# Side-chain swaps in a minibinder for a Clostridium PTS subunit

Our target was the PTS sugar transporter subunit IIB from Clostridium.

Target sequence: MKILFICCAGMSSSLVVKKLEDYIDTLKSSNTTNLNLTIEAIPLDKFRNVKDDYDIILLAPQIAYKLKEFKKLISDKNKSIPVSIIKGLDYGLLRVDNILSSALLLIKESKELNSKVF

Starting binder sequence: DDDEDEKKDKKKLLKLALDIIKKKGFLDEEQLKVIKELLTYFEDELDDGELSDDIIDIFFEIIDEFMELLKDKGHIDDYEKLKKKKKKLKKKRK

Folding the sequences together gives this model.
């Protein structure tokens, strides 16, 4: 399971990613999940060159106004990956448990929808 | 009573909220760094005049969460100060 985080370049995005990675490592160490869960962070301008598949794409709140343009880029790549904007305060207060829980729920809902398609 | 006055009032609210949160000392250094960077970003977007409904919604969500944090920590005077300014901004909203 692979999460893509799209950010503005800056120190805060590195802190958010590091906190998310640490939280994921904590979940793996506690033996509470068997998920092969990874996160990758890239700036928005590098997304056009990405060839990999992801289970979800998370947008930093600073680029929320770009959501429509970003969904067009995904559609142009002929993919149907769920896209979500991280809540500003979850991002700002480093509430990475909320960020991850919301992402995992959206991945589950997306997979359930795809399995019901005729 | 133009968009410029509304921008100034929003910037004042952001600065007030940040000043209160910083002085209370209940955010760690990493949280302060991220919040300052995020609020600086919103301040710059207000100056450029490219405010979308999405950015305005995020702005008020941040203010609401600060208000609840102050209330939960027992800083009722600060909570009421922010509530009053937020109410004035919502009355001016077009």
């Amino acid at each position: 399971m692979k999460i893509l985080f799209i950010c503005c370049a800056g120190m805060s995005s590195s802190l958010v990613v590091k906190k998310l990675e640490d939280y994921i490592d904590t979940l793996k160490s506690s033996n509470t999940t068997n998920l092969n869960l990874t996160i990758e962070a890239i700036p928005l301008d590098k997304f056009r060159n990405v060839k990999d598949d992801y289970d979800i794409i998370l947008l930093a709140p600073q680029i929320a106004y770009k959501l429509k343009e970003f969904k067009k880029l995904i559609s142009d790549k002929n993919k149907s990956i769920p896209v979500s904007i991280i809540k500003g305060l979850d991002y700002g207060l480093l509430r990475v448990d909320n960020i991850l829980s919301s992402a995992l729920l959206l991945i589950k809902e997306s997979k359930e929808l795809n399995s019901k398609v005729f | 009573d133009d968009d410029e006055d509304e921008k100034k009032d929003k910037k004042k609210l952001l600065k007030l909220a940040l000043d209160i949160i910083k002085k209370k000392g209940f955010l760690d250094e990493e949280q302060l760094k991220v919040i300052k960077e995020l609020l600086t970003y919103f301040e710059d977007e207000l100056d450029d005049g490219e405010l979308s409904d999405d950015i305005i919604d995020i702005f008020f969500e941040i203010i609401d969460e600060f208000m609840e944090l102050l209330k939960d920590k027992g800083h009722i005077d600060d909570y009421e100060k922010l509530k009053k300014k937020k109410k004035k901004l919502k009355k001016k909203r077009k």

All the structures and binding effects you will meet here were computed, and none was measured.

## Round 1: Q31L

We began with Q31L in the binder's second helix, and predicted affinity was lower. Leucine gave up glutamine's ability to hydrogen-bond, but neither design could be placed reliably on the target, so no contact explained the drop. The starting sequence remained the template, our name for the best design so far.

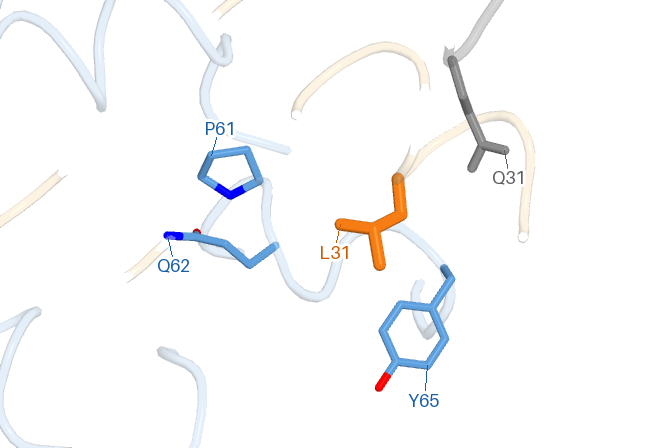
Q31L near target P61, Q62 and Y65, with the old binder laid onto the new pose, the old side chain in gray, the new one in orange and target residues in blue. Here and below, any dashes link polar atoms that lie close in one sampled model; some don't hold up in repeat predictions, and the text doesn't count them.

## Round 2: E30W and S52M

Next came E30W in helix 2 and S52M in a binder loop, which together left computed binding about where it was. Both swaps added hydrophobic bulk, yet the binder's position stayed uncertain. We kept neither.

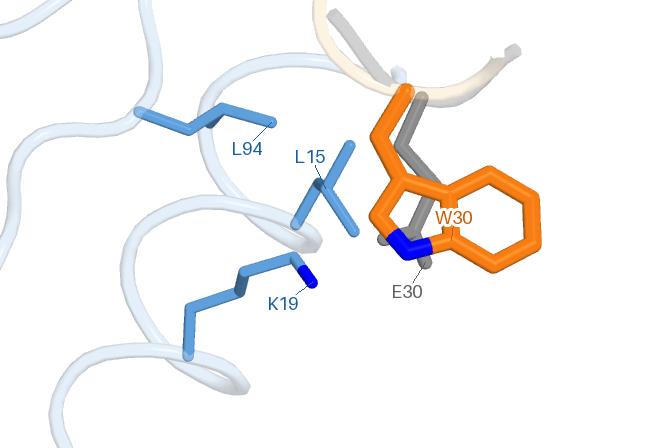
E30W with target L15, K19 and L94.

## Round 3: V34Y and E65I

V34Y in helix 2, paired with E65I in helix 3, was disfavored by the calculation. One swap enlarged a small hydrophobic side chain and the other removed a charge. Without a dependable model of the complex, we could blame neither in particular, and both were dropped.

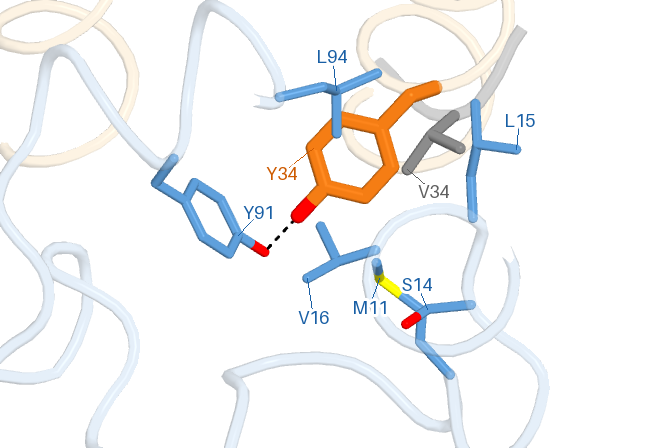
V34Y near target M11, L15, Y91 and L94, with the old binder laid onto the new pose.

## Round 4: I55Y

With I55Y, in helix 3, predicted affinity was essentially unchanged. This time the model did settle, with the new tyrosine resting against Y65 in a target loop. Two aromatic rings can make good partners, but here their meeting brought no clear gain, and the template stood.

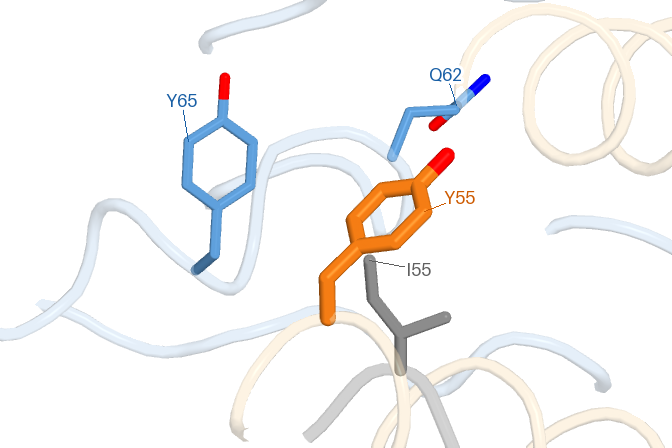
I55Y with target Q62 and Y65.

## Round 5: E30M and Q31F

Computed binding went down when E30M and Q31F were made side by side in helix 2. The binder's placement was still unresolved, so contacts offered no explanation. As in round 1, a hydrophobic residue at 31 accompanied a loss, although here the swap at 30 could have contributed. Both were discarded.

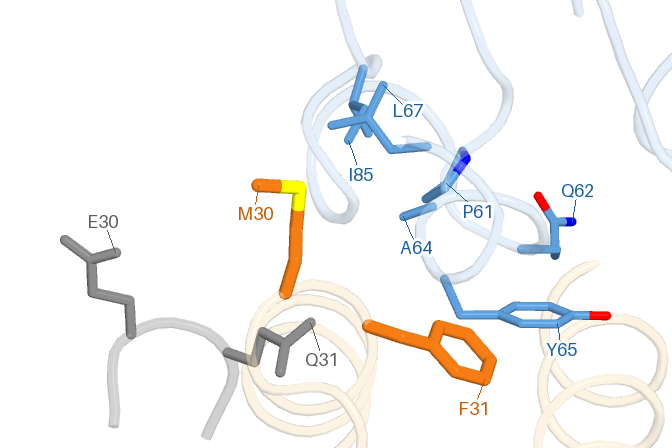
E30M and Q31F near target P61, Q62, A64 and Y65, with the old binder laid onto the new pose.

## Round 6: E30L and Y41F

E30L and Y41F, both in helix 2, made no real difference to predicted affinity. The binder now had a defined position, with L30 against L15 on a target helix and F41 against the target's loop residue Q62. Plausible as these contacts looked, the pair offered no advantage and was set aside.

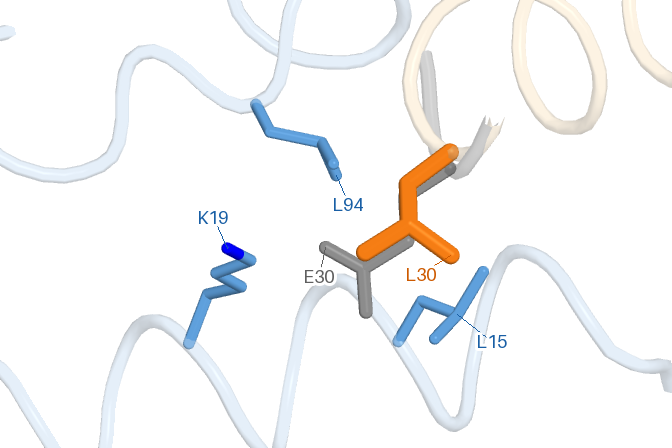
E30L with target L15, K19 and L94.

## Round 7: I35L

The calculation was indifferent to I35L in helix 2. This swap moved a branch in the side chain while preserving its size and hydrophobicity. The docking remained ambiguous, and we stayed with isoleucine.

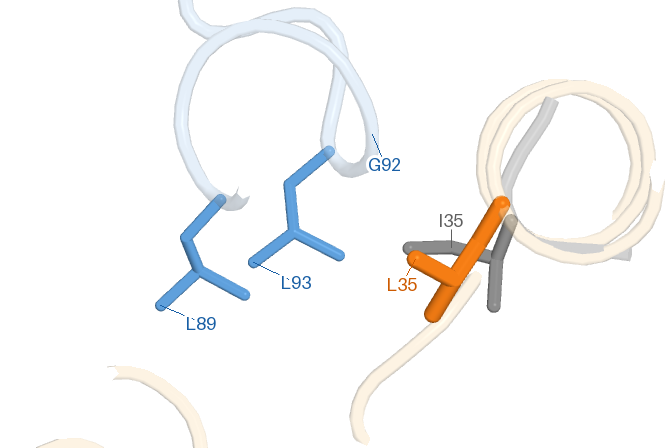
I35L with target L89, G92 and L93.

## Round 8: E30W

E30W returned on its own, and it was expected to reduce affinity. Recall that it had been neutral alongside S52M. The methionine may have offset a cost of the tryptophan, but neither complex was modelled firmly enough to show how. The template kept E30.

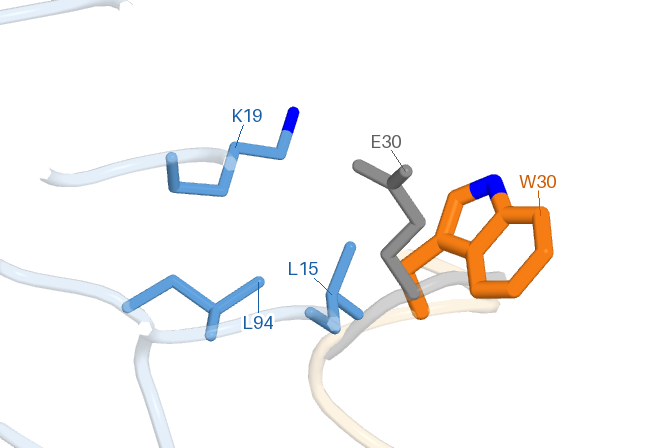
E30W with target L15, K19 and L94.

## Round 9: S52G and I58A

After S52G in the binder loop and I58A in helix 3, computed binding was much the same. Each swap trimmed a side chain, and neither new residue touched the target consistently. Those side chains appeared dispensable at this stage, but removing them gained nothing, so the template was unchanged.

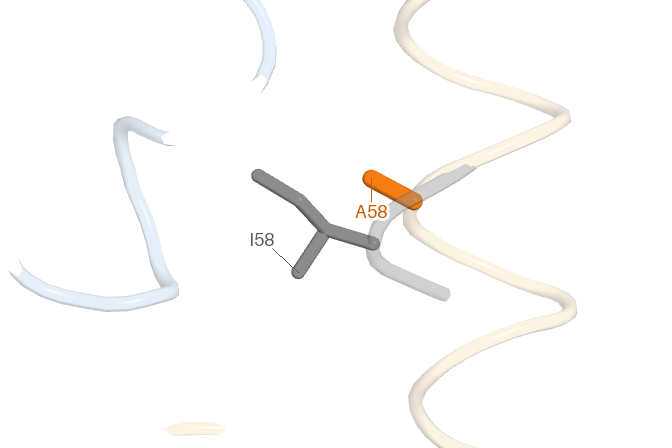
I58A, with the old binder laid onto the new pose and no target residue close enough to be drawn.

## Round 10: E37F

Predicted affinity was lower for E37F, in helix 2. A carboxylate that could accept hydrogen bonds became a ring without polar atoms. That may have mattered, though we had no trustworthy arrangement of either complex to confirm it. Glutamate stayed.

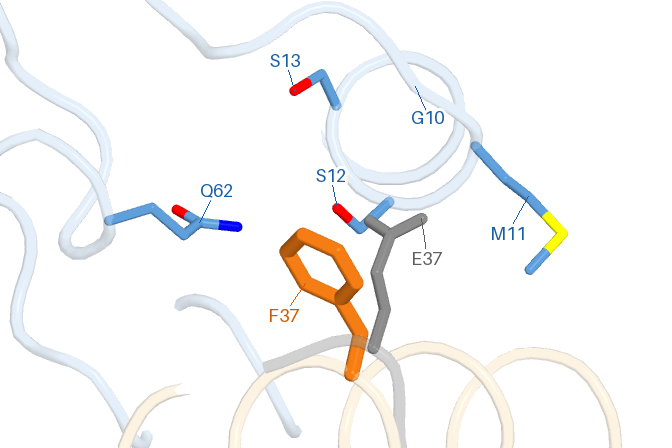
E37F with target G10, M11, S12, S13 and Q62.

## Round 11: E65D

E65D, in helix 3, left predicted affinity roughly level. The shorter acid lay against target K87 and L89 and formed a salt bridge with the lysine. So a well-matched pair of charges did not guarantee a gain, and we did not carry the swap forward.

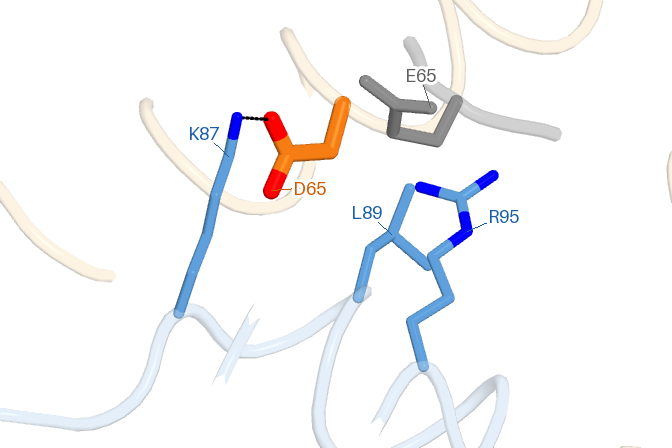
E65D with target K87, L89 and R95.

## Round 12: I55Q

We came back to helix 3 with I55Q, which was favored by the calculation. The complex now took on a well-defined arrangement, yet Q55 itself made no lasting contact with the target, so its contacts did not explain the gain. Perhaps a flexible polar residue suited this spot better than either isoleucine or tyrosine. This design became the template.

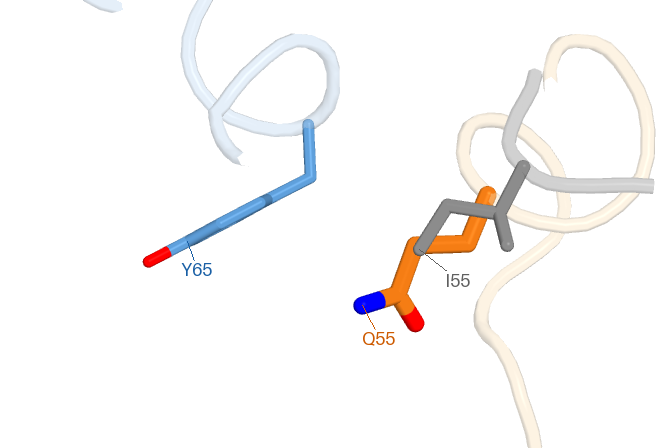
I55Q with target Y65.

## Round 13: I58N

Computed binding went up with I58N, one turn further along helix 3. Isoleucine had leaned on target A64. Asparagine instead hydrogen-bonded to the backbone of target P61 and Q62 and lay against target Y65. Loops often leave backbone groups free, so a small polar side chain plausibly suited this one.

The surrounding interface shifted too. Binder E37 gained a hydrogen bond to the backbone of target M11, and binder Q55 gained one to target Y65. Binder I62 moved from target G88 to P61, while binder Y41 lost its hydrogen bond to the backbone of target Q62. The benefit may have come from this wider adjustment. N58 joined the template.

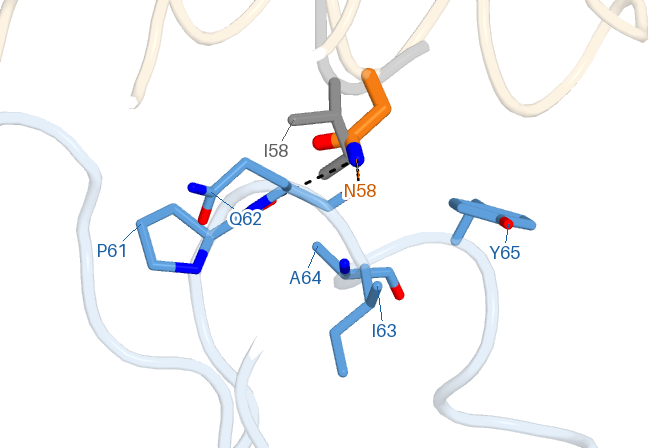
I58N with the target loop from P61 to Y65, with the old binder laid onto the new pose.

## Round 14: Y41D and E65Q

Y41D in helix 2 and E65Q in helix 3 were together expected to reduce affinity. Binder Y41 had covered target C8 and Q62, whereas aspartate hydrogen-bonded to Q62 and no longer reached C8. Binder Q65 preserved glutamate's hydrogen bonds to the backbone of target G88 and L89, along with its fit against L89.

Elsewhere, binder V34 picked up target L15, but binder E30 lost it. Binder Q31 also left target L94, and binder E37 lost its hydrogen bond to target S12. Removing the ring may have unsettled helix 2, though the lost charge at 65 could also have mattered. We kept neither swap.

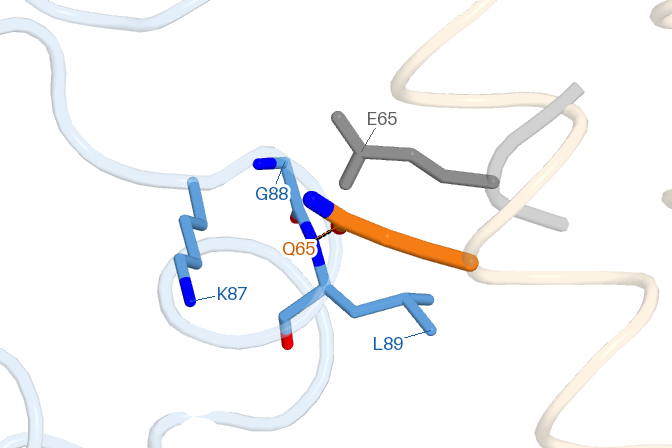
E65Q with target K87, G88 and L89.

## Round 15: Q31S and I62T

With Q31S in helix 2 and I62T in helix 3, predicted affinity was far lower. In the template, binder Q31 hydrogen-bonded to the backbone of target L93 and lay along L93 and L94, while binder I62 sat against target P61. After the swaps, the binder could no longer be placed reliably at all.

Serine may have been too short to do glutamine's job, and threonine too small and polar to cover the proline. We could not separate those effects, and both were rejected.

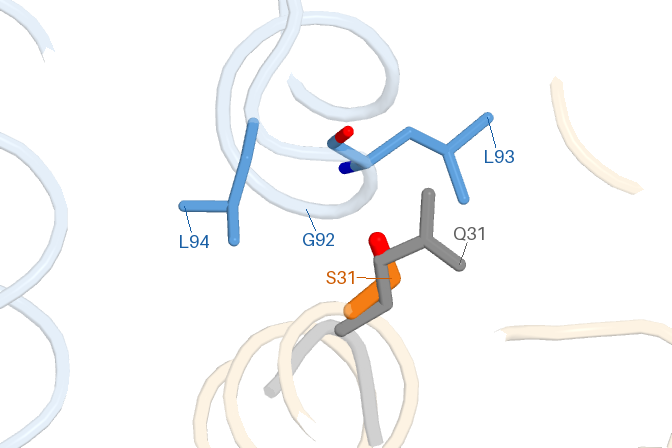
Q31S with target G92, L93 and L94.

## Round 16: L32K and L69Y

The calculation favored the combination of L32K in helix 2 and L69Y in helix 3. Position 32 had no persistent contact with the target before or after. Y69 met the same target residues as the leucine had, L89 and L93, and binder F66 gained a contact with target G88.

The broader ring may have covered this hydrophobic helix surface better, while lysine may have suited a position away from the target. Neither swap was tested alone, and both entered the template.

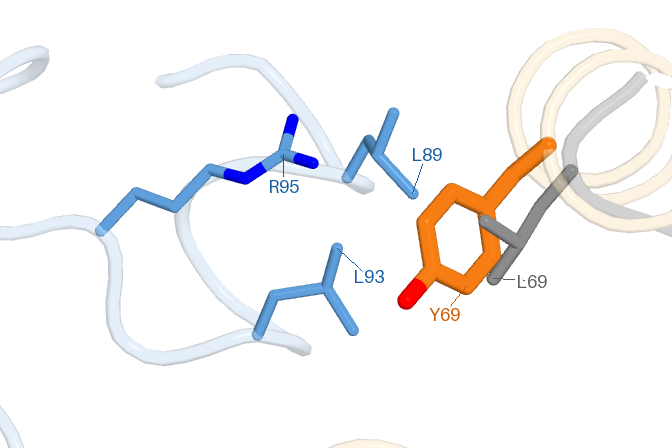
L69Y with target L89, L93 and R95.

## Round 17: L27I and K87D

L27I in a binder loop and K87D in the binder's fourth helix were together expected to enhance affinity. Residue 27 only grazed target L93, whether as leucine or isoleucine, and binder residue 87 made no regular contact with either charge. The contacts therefore left this gain unexplained. Both swaps were carried forward.

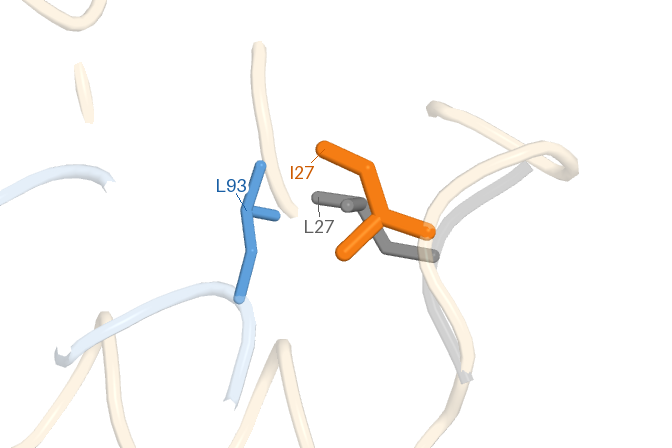
L27I with target L93.

## Round 18: K10M and N58T

For K10M in helix 1 and N58T in helix 3, computed binding hardly moved. Position 10 had no sustained contact either way. Threonine lost asparagine's hydrogen bonds to the backbone of target P61 and Q62, and only brushed those residues, A64 and Y65. Binder D54 also slipped off target Y65.

Unless M10 compensated, those hydrogen bonds were less essential than they looked, and being small and polar may have been enough at 58. The template stayed as it was.

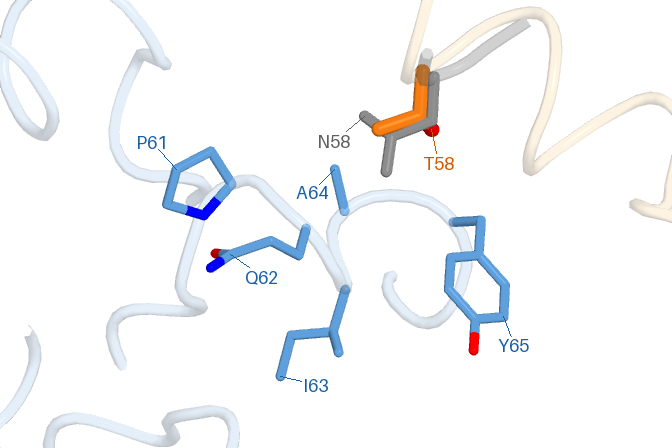
N58T with the target loop from P61 to Y65.

## The final design and what the predictions favor

The best design overall came from round 17 and carried L27I, L32K, I55Q, I58N, L69Y and K87D. Its predicted affinity was far higher than at the start, and its interface was modelled with confidence.

Final binder sequence: DDDEDEKKDKKKLLKLALDIIKKKGFIDEEQKKVIKELLTYFEDELDDGELSDDQIDNFFEIIDEFMEYLKDKGHIDDYEKLKKKKDKLKKKRK

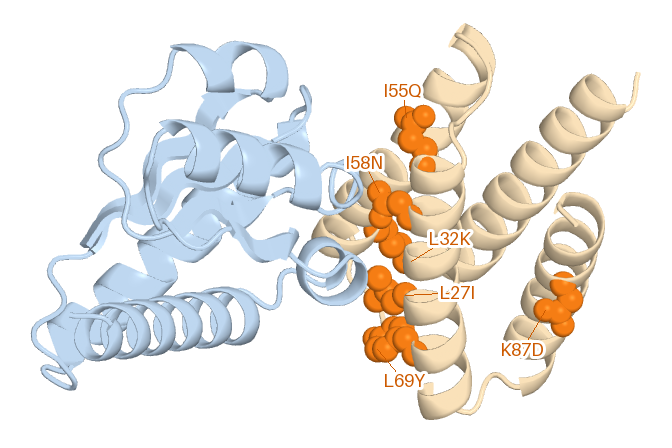
The whole final complex, with the target in pale blue, the binder in pale orange and the side chains that differ from the start as orange spheres.

So what did this target want? The predictions favored a binder whose second and third helices combined hydrophobic cover with polar side chains reaching the target's backbone.

On helix 2, binder E30 lay against target L15 and formed a salt bridge with K19. Binder Q31 hydrogen-bonded to the backbone of target L93, and binder E37 to target M11 and S12. Aliphatic V34, I35 and L38 covered the target surface around G88, Y91 and G92, while aromatic Y41 and F42 met target Q62.

On helix 3, the calculation preferred glutamine at 55 and asparagine at 58, beside the target's loop from P61 to Y65, and it appeared to tolerate threonine at 58. Hydrophobic I62 rested on target P61, and binder E65 hydrogen-bonded to the backbone of target G88 and L89. Aromatic F66 and Y69 covered the target helix at G88, L89 and L93.

Taken singly, the predictions argued against tryptophan at 30, leucine at 31 and phenylalanine at 37, although those comparisons rested on uncertain models. They also disfavored Y41D with E65Q and, most strongly, shortening 31 and 62 together. Above all, they favored keeping the polar residues that reached the target's backbone, with hydrophobic side chains seated between them.